Scientist: The target is an anti-sigma regulatory factor, a Ser/Thr protein kinase from Nonomuraea. Its site is mostly helical, with charged side chains beside a hydrophobic patch and a proline-rich loop.

The target sequence is: MPLRCAITADLSLLRSRLHAFALSSGFSGERANDLIIAINEAAANILEHGTGSGVLTARRDAHGIWVEIVEPGGTLTADHLPPSDPPASAVRGFGLWIIRRLCDVVTVDHPDGHPRLRVHMSDTT

The starting minibinder, 66 residues long, is: MIDVKEVIKALLSELGVDPKYIDAIADFIEERVRLSAGDDEEIALREADEYVRLYYRYYKEYYLER

Colleague: Every structure and effect on binding here is computed rather than measured. Each round edits the best binder so far, which we call the reference.

Scientist: Are Ser36Gly, Glu47Lys and Arg66Met likely to strengthen binding?

Colleague: No, they probably weaken it greatly. No reliable complex emerges. Glu47 forms a salt bridge with target Arg15, which lysine would presumably repel, and methionine cannot replace Arg66's side-chain hydrogen bonding, near the backbone of target Pro87.

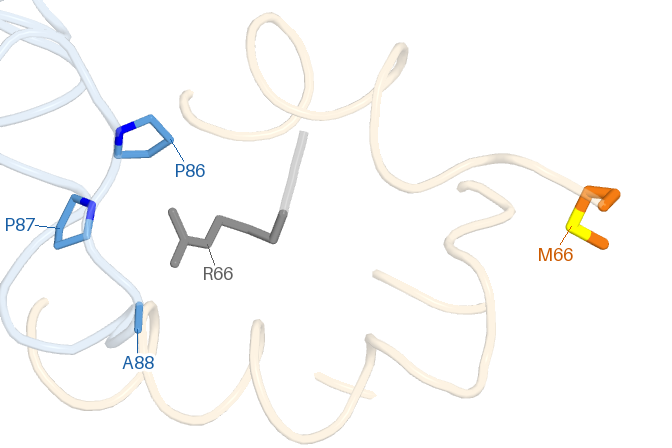
Arg66Met is shown near target Pro86, Pro87 and Ala88, with the old side chain gray, the new one orange and target residues blue. In every panel, a dashed line is a polar contact in that particular model; the description keeps to bonds found in a majority of the models.

Scientist: With Arg32Thr, Glu50Tyr and Arg66Lys, does the binder hold on any differently?

Colleague: Yes, it is predicted to lose much of its hold. Its placement becomes uncertain. Arg32 pairs with target Glu41 and Glu48, and Glu50 with target Arg15; neutral replacements cannot keep those salt bridges.

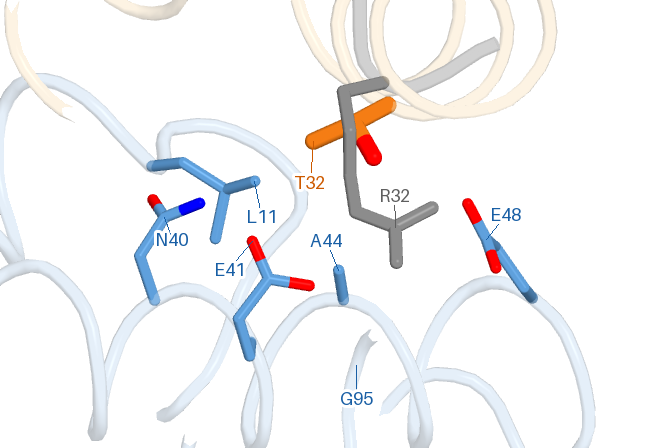
Arg32Thr is shown with target Glu41, Ala44 and Glu48.

Scientist: If we introduce Glu47Gln, Tyr59Trp and Glu61Phe, should we expect improvement?

Colleague: No, expect no meaningful change. Gln47 still reaches target Arg15, now through a hydrogen bond. Phe61 only grazes target Arg101, Glu61's salt-bridge partner, and position 59 makes no lasting contact either way.

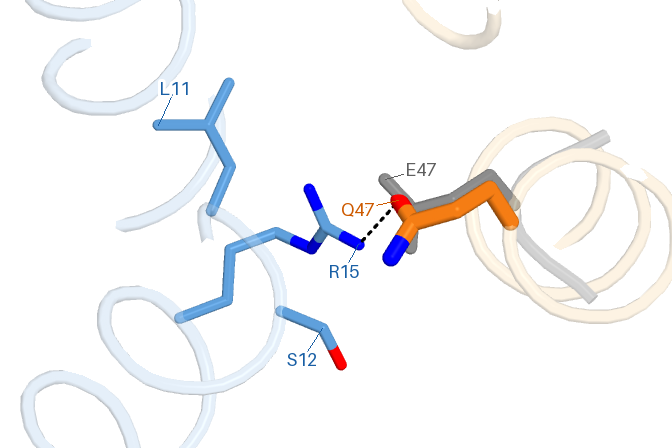
Glu47Gln is shown with target Leu11, Ser12 and Arg15.

Scientist: What is your verdict on Tyr55Gln, Arg57Pro and Arg66Val: help, hindrance or neither?

Colleague: A large predicted hindrance, with no dependable docking. Tyr55, in the binder's third helix, rests against target Ile37 and hydrogen-bonds to target Glu41. Losing that ring may leave a gap, while proline could distort the adjoining loop.

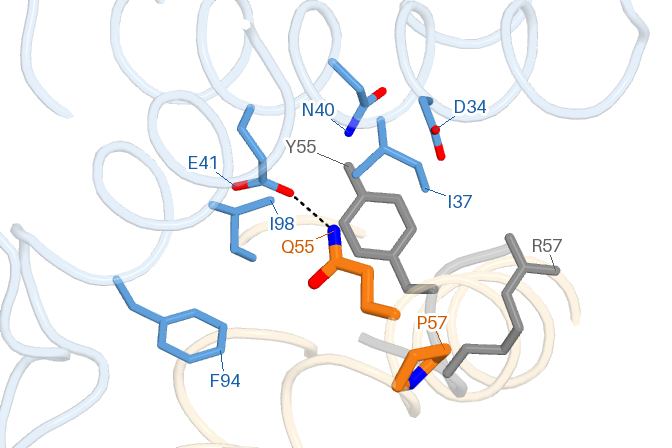
Tyr55Gln and Arg57Pro are shown with target Asp34, Ile37 and Glu41.

Scientist: Are Leu54Val, Tyr55Ile and Tyr62Arg likely to tighten binding?

Colleague: No, they probably loosen it severely. The binder finds no clear position. Leu54 covers target Asn33 and Ile36, while Tyr62 lies against target Pro86, Phe94 and Trp97. Smaller, beta-branched residues and a charged arginine may fit these surfaces poorly.

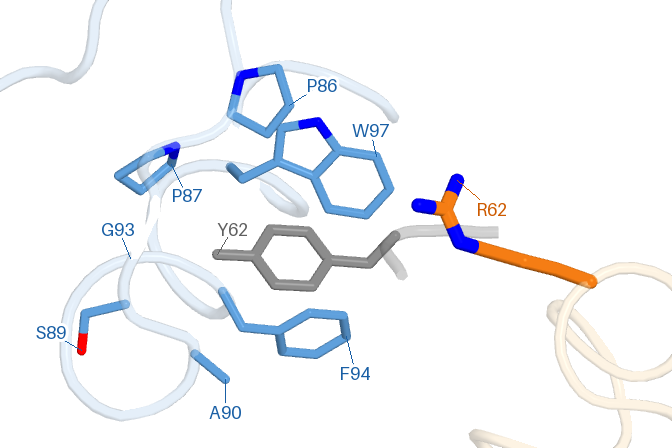
Tyr62Arg is shown with target Pro86, Phe94 and Trp97.

Scientist: Do Phe28Ser, Glu47Gln and Leu54Gly change the binder's grip?

Colleague: Yes, the modelled grip is far weaker, and the arrangement is unresolved. Glu47Gln is tolerated in an earlier combination, so suspicion falls on removing Phe28's ring from target Phe94 and stripping away Leu54's side chain.

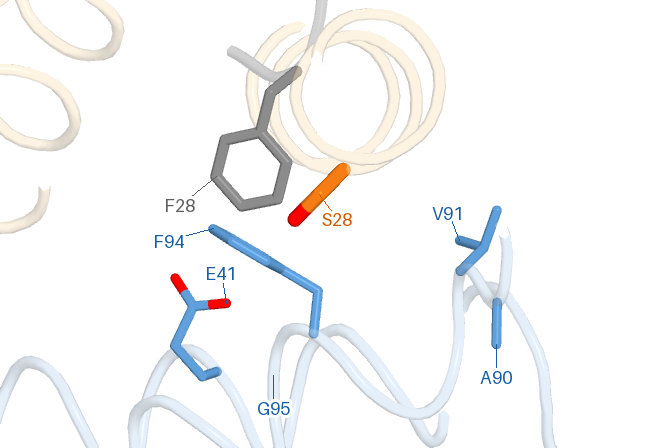
Phe28Ser is shown with target Glu41 and Phe94.

Scientist: Should we expect Arg53Asn to improve the binder?

Colleague: No, expect much the same. Neither residue at this third-helix position engages the target consistently. Binder Ser36 gains a hydrogen bond to the backbone of target Ala9, without evident benefit.

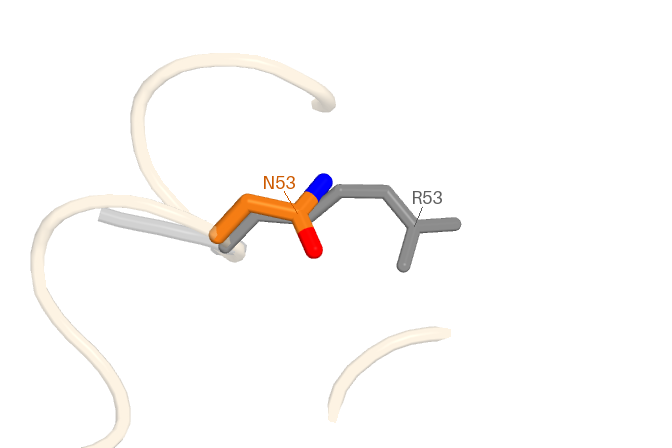
Arg53Asn is shown, with no target residue close enough to draw.

Scientist: Do Arg32Glu, Leu54Ala and Tyr62Phe help, hinder or do neither?

Colleague: They hinder badly in the prediction, which gives no trustworthy complex. Glu32 would face the like charges of target Glu41 and Glu48, alanine offers less packing, and phenylalanine lacks tyrosine's hydroxyl. Their separate costs are unknown.

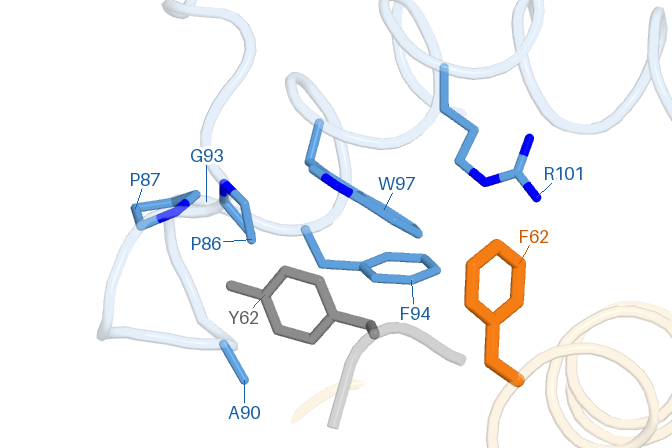
Tyr62Phe is shown with target Pro87, Phe94 and Trp97.

Scientist: Are Phe28Lys, Glu47Lys and Arg66Lys expected to strengthen binding?

Colleague: No, they are predicted to weaken it greatly. The new contacts are uncertain, but Lys28 would replace aromatic packing on target Phe94 with a charge, and Lys47 would again confront target Arg15.

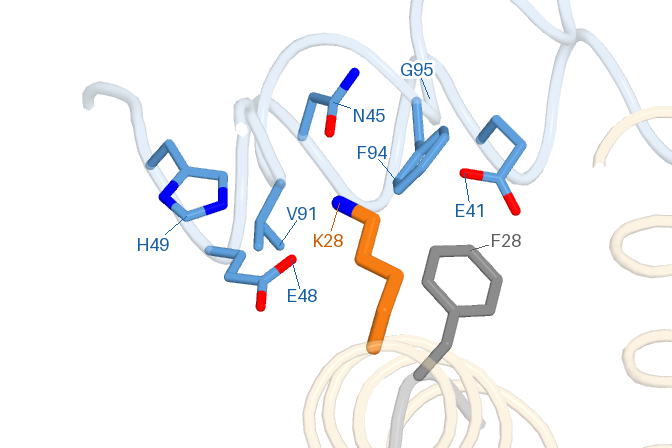
Phe28Lys is shown with target Glu41, Glu48 and Phe94.

Scientist: If we swap in Leu54Phe, Tyr58Met and Tyr62Arg, does the hold change?

Colleague: Yes, the computed hold falls sharply, with no settled binding mode. Tyr58, in a binder loop, nestles among target Ile37, Phe94, Ile98 and Leu102. Removing both tyrosine rings may uncover the hydrophobic patch, while Phe54 could crowd its neighbours.

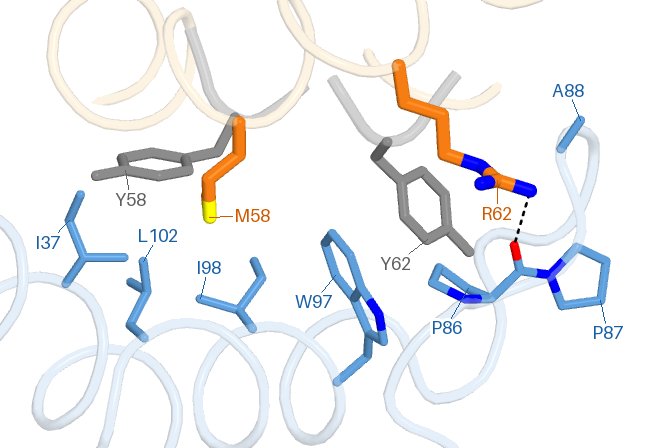
Tyr58Met and Tyr62Arg are shown with target Ile37, Trp97, Ile98 and Leu102.

Scientist: Should Glu50Gly, Tyr58Asp and Tyr62Gln bring an improvement?

Colleague: No, expect a steep decline. The binder cannot be placed reliably. Aspartate and glutamine would bring polar groups onto that same greasy patch, and glycine gives up Glu50's bridge to target Arg15.

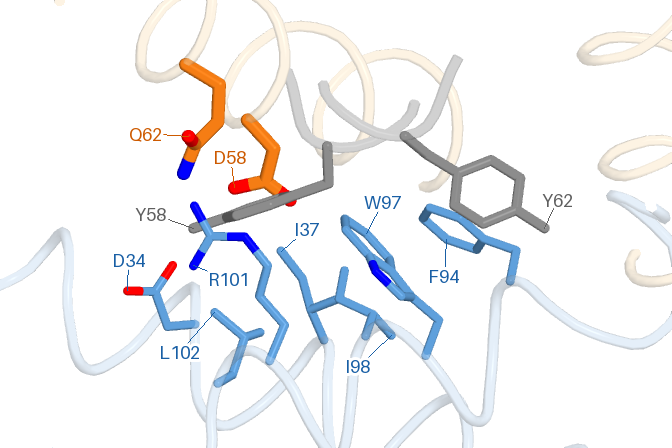
Tyr58Asp and Tyr62Gln are shown with target Ile37, Phe94, Trp97 and Leu102.

Scientist: How do you judge Glu31Arg, Glu47Asp and Arg57His?

Colleague: Neither help nor hindrance is predicted, so the starting design remains the reference. Arg31 turns a like-charge encounter with target Glu48 into a salt bridge, Asp47 keeps the bridge to target Arg15, and His57 loses a glancing contact with target Asp34. These contacts don't explain the lack of gain.

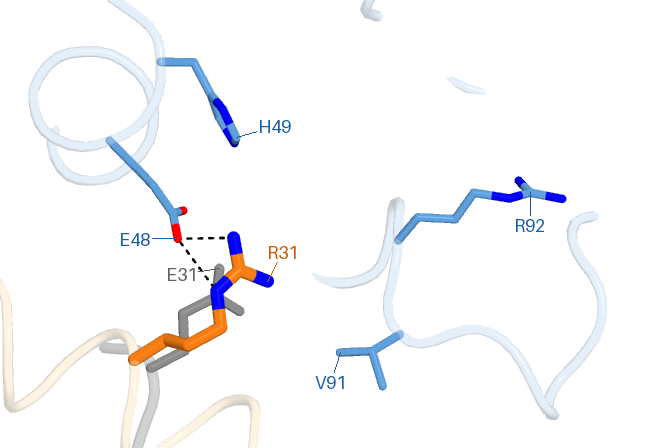
Glu31Arg is shown with target Glu48, His49, Val91 and Arg92.

Scientist: Is Glu31Arg alone likely to strengthen binding?

Colleague: Yes, likely, and it becomes the reference. This second-helix position now attracts target Glu48 instead of repelling it. Binder Ser36 and Tyr62 also gain hydrogen bonds to the target backbone at Ala9 and Ala90. The previous round's other edits apparently offset the benefit.

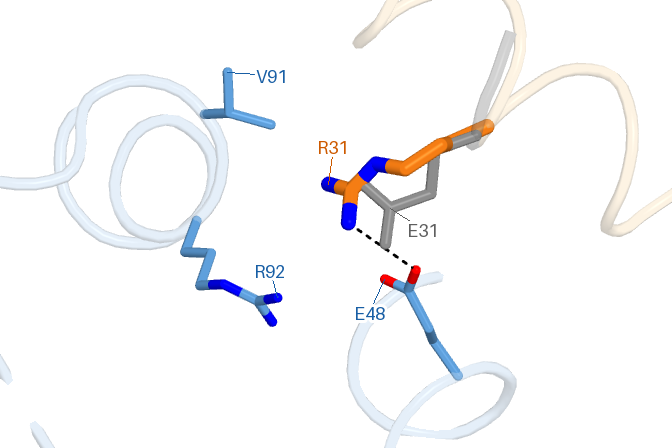
Glu31Arg is shown with target Glu48, Val91 and Arg92.

Scientist: Add Phe28Tyr, Glu65Met and Arg66Ile. Does it hold on differently?

Colleague: Yes, it is predicted to hold better, and all three join the reference. Tyr28 keeps a ring against target Phe94 and adds a hydrogen bond to target Glu41. Met65 meets target Trp97, where glutamate has no stable contact, and position 66 shifts from target Ala88 to Ala90. Binder Tyr51 loses some contacts, but the additions plausibly outweigh that. No single edit can take the credit.

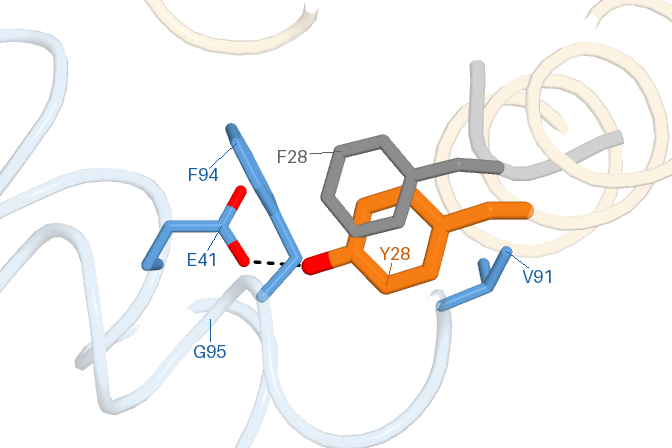
Phe28Tyr is shown with target Glu41 and Phe94.

Scientist: If we introduce Leu35Glu, Glu61Ala and Tyr62Leu, should it improve?

Colleague: No, expect a large decline. Leu35 sits against target Ala44, Leu47 and Glu48; glutamate exchanges that packing for a like-charge encounter. Ala61 no longer reaches target Arg101. Leu62 retains target Phe94 but loses tyrosine's contacts with target Trp97 and the loop.

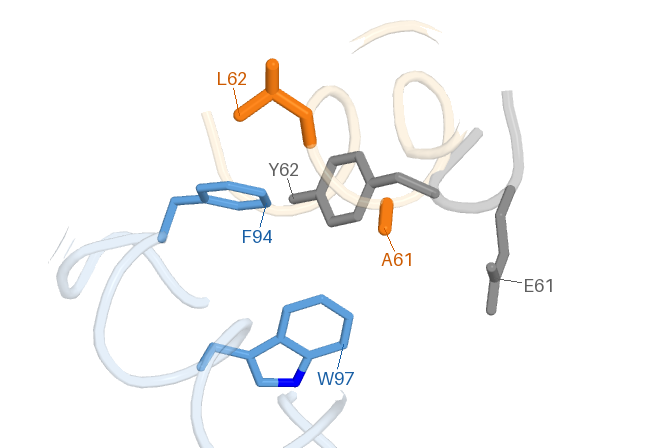
Tyr62Leu and Glu61Ala are shown with target Phe94 and Trp97.

Scientist: Are Arg32Ile, Leu35Phe and Tyr62Trp a help, a hindrance or neither?

Colleague: A major hindrance is expected, and no convincing complex forms. Isoleucine cannot supply Arg32's two salt bridges or its hydrogen bond to target Asn45. The bulkier residues at 35 and 62 may also fit poorly.

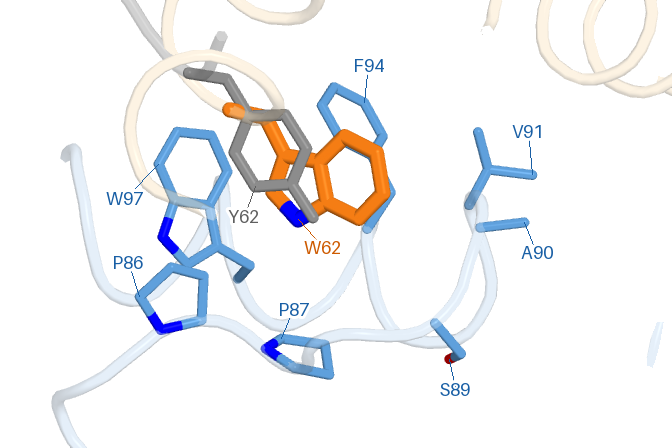
Tyr62Trp is shown with target Ala90, Phe94 and Trp97.

Scientist: Is Glu61Phe by itself likely to strengthen binding?

Colleague: No, it probably weakens it. Phe61 still lies against target Trp97 and Arg101, but the salt bridge disappears, and binder Tyr55 and Tyr58 lose touch with target Phe94. The cost could reflect the missing charge, or a rigid ring disturbing this reference's packing.

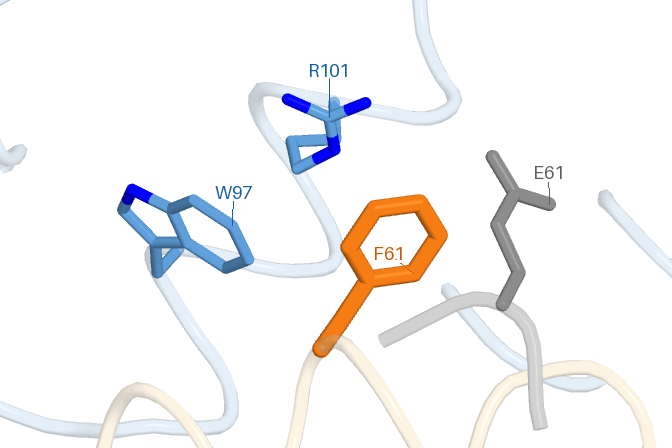
Glu61Phe is shown with target Trp97 and Arg101.

Scientist: With Arg31Glu, Glu61Leu and Tyr62Phe, is the hold any different?

Colleague: Yes, the modelled hold improves, making this the reference. Glu31 again faces the like charge of target Glu48. Leu61 contacts target Trp97 and Arg101 without a salt bridge, and Phe62 keeps only target Phe94. Elsewhere, binder Tyr28 adds packing against target Glu41, while binder Glu50 and Tyr51 gain hydrogen bonds to target Ser12 and Arg15. Other hydrogen bonds vanish, so the contacts don't readily explain the gain.

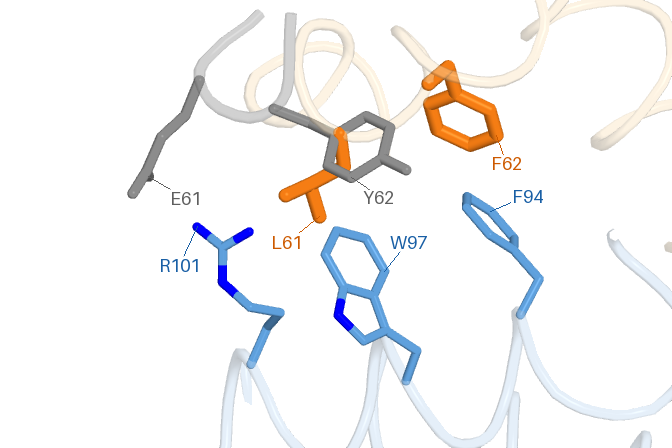
Tyr62Phe and Glu61Leu are shown with target Phe94, Trp97 and Arg101.

Scientist: Which design is best overall?

Colleague: This one, predicted to bind far better than the start. It carries Phe28Tyr, Glu61Leu, Tyr62Phe, Glu65Met and Arg66Ile, with position 31 back to glutamate.

Its sequence is: MIDVKEVIKALLSELGVDPKYIDAIADYIEERVRLSAGDDEEIALREADEYVRLYYRYYKLFYLMI

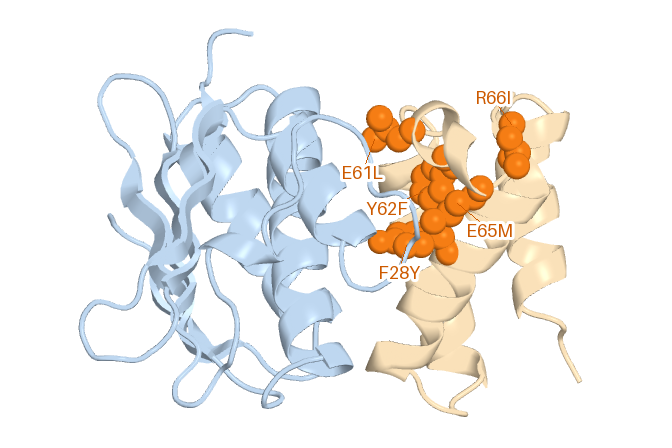
The final complex is shown with the target pale blue, the binder pale orange and side chains that differ from the start as orange spheres.

Scientist: So what does this target want from a binder?

Colleague: The predictions favor a nonpolar and aromatic centre. Binder Leu54, Tyr55 and Tyr58 surround target Ile37, and binder Leu35 covers target Ala44 and Leu47. Binder Tyr28, Phe62 and Met65 gather on target Phe94. Tyrosine suits places with a polar partner: binder positions 28 and 55 hydrogen-bond to target Glu41, and 51 to target Arg15 and Asn40.

Around that centre, they favor complementary charges: binder Arg32 for target Glu41 and Glu48, and acids at binder positions 47 and 50 for target Arg15, though Gln47 appears tolerable. Binder positions 31 and 61 depend on context. Arg31 helps alone but is dispensable, while Leu61 belongs to the best combination even though Phe61 alone hurts.

The predictions argue against reversing the charges at 32 or 47, shrinking Leu54, or putting charged or small polar residues at 28, 35, 55, 58 or 62. Those warnings come from combined edits, so each remains an inference.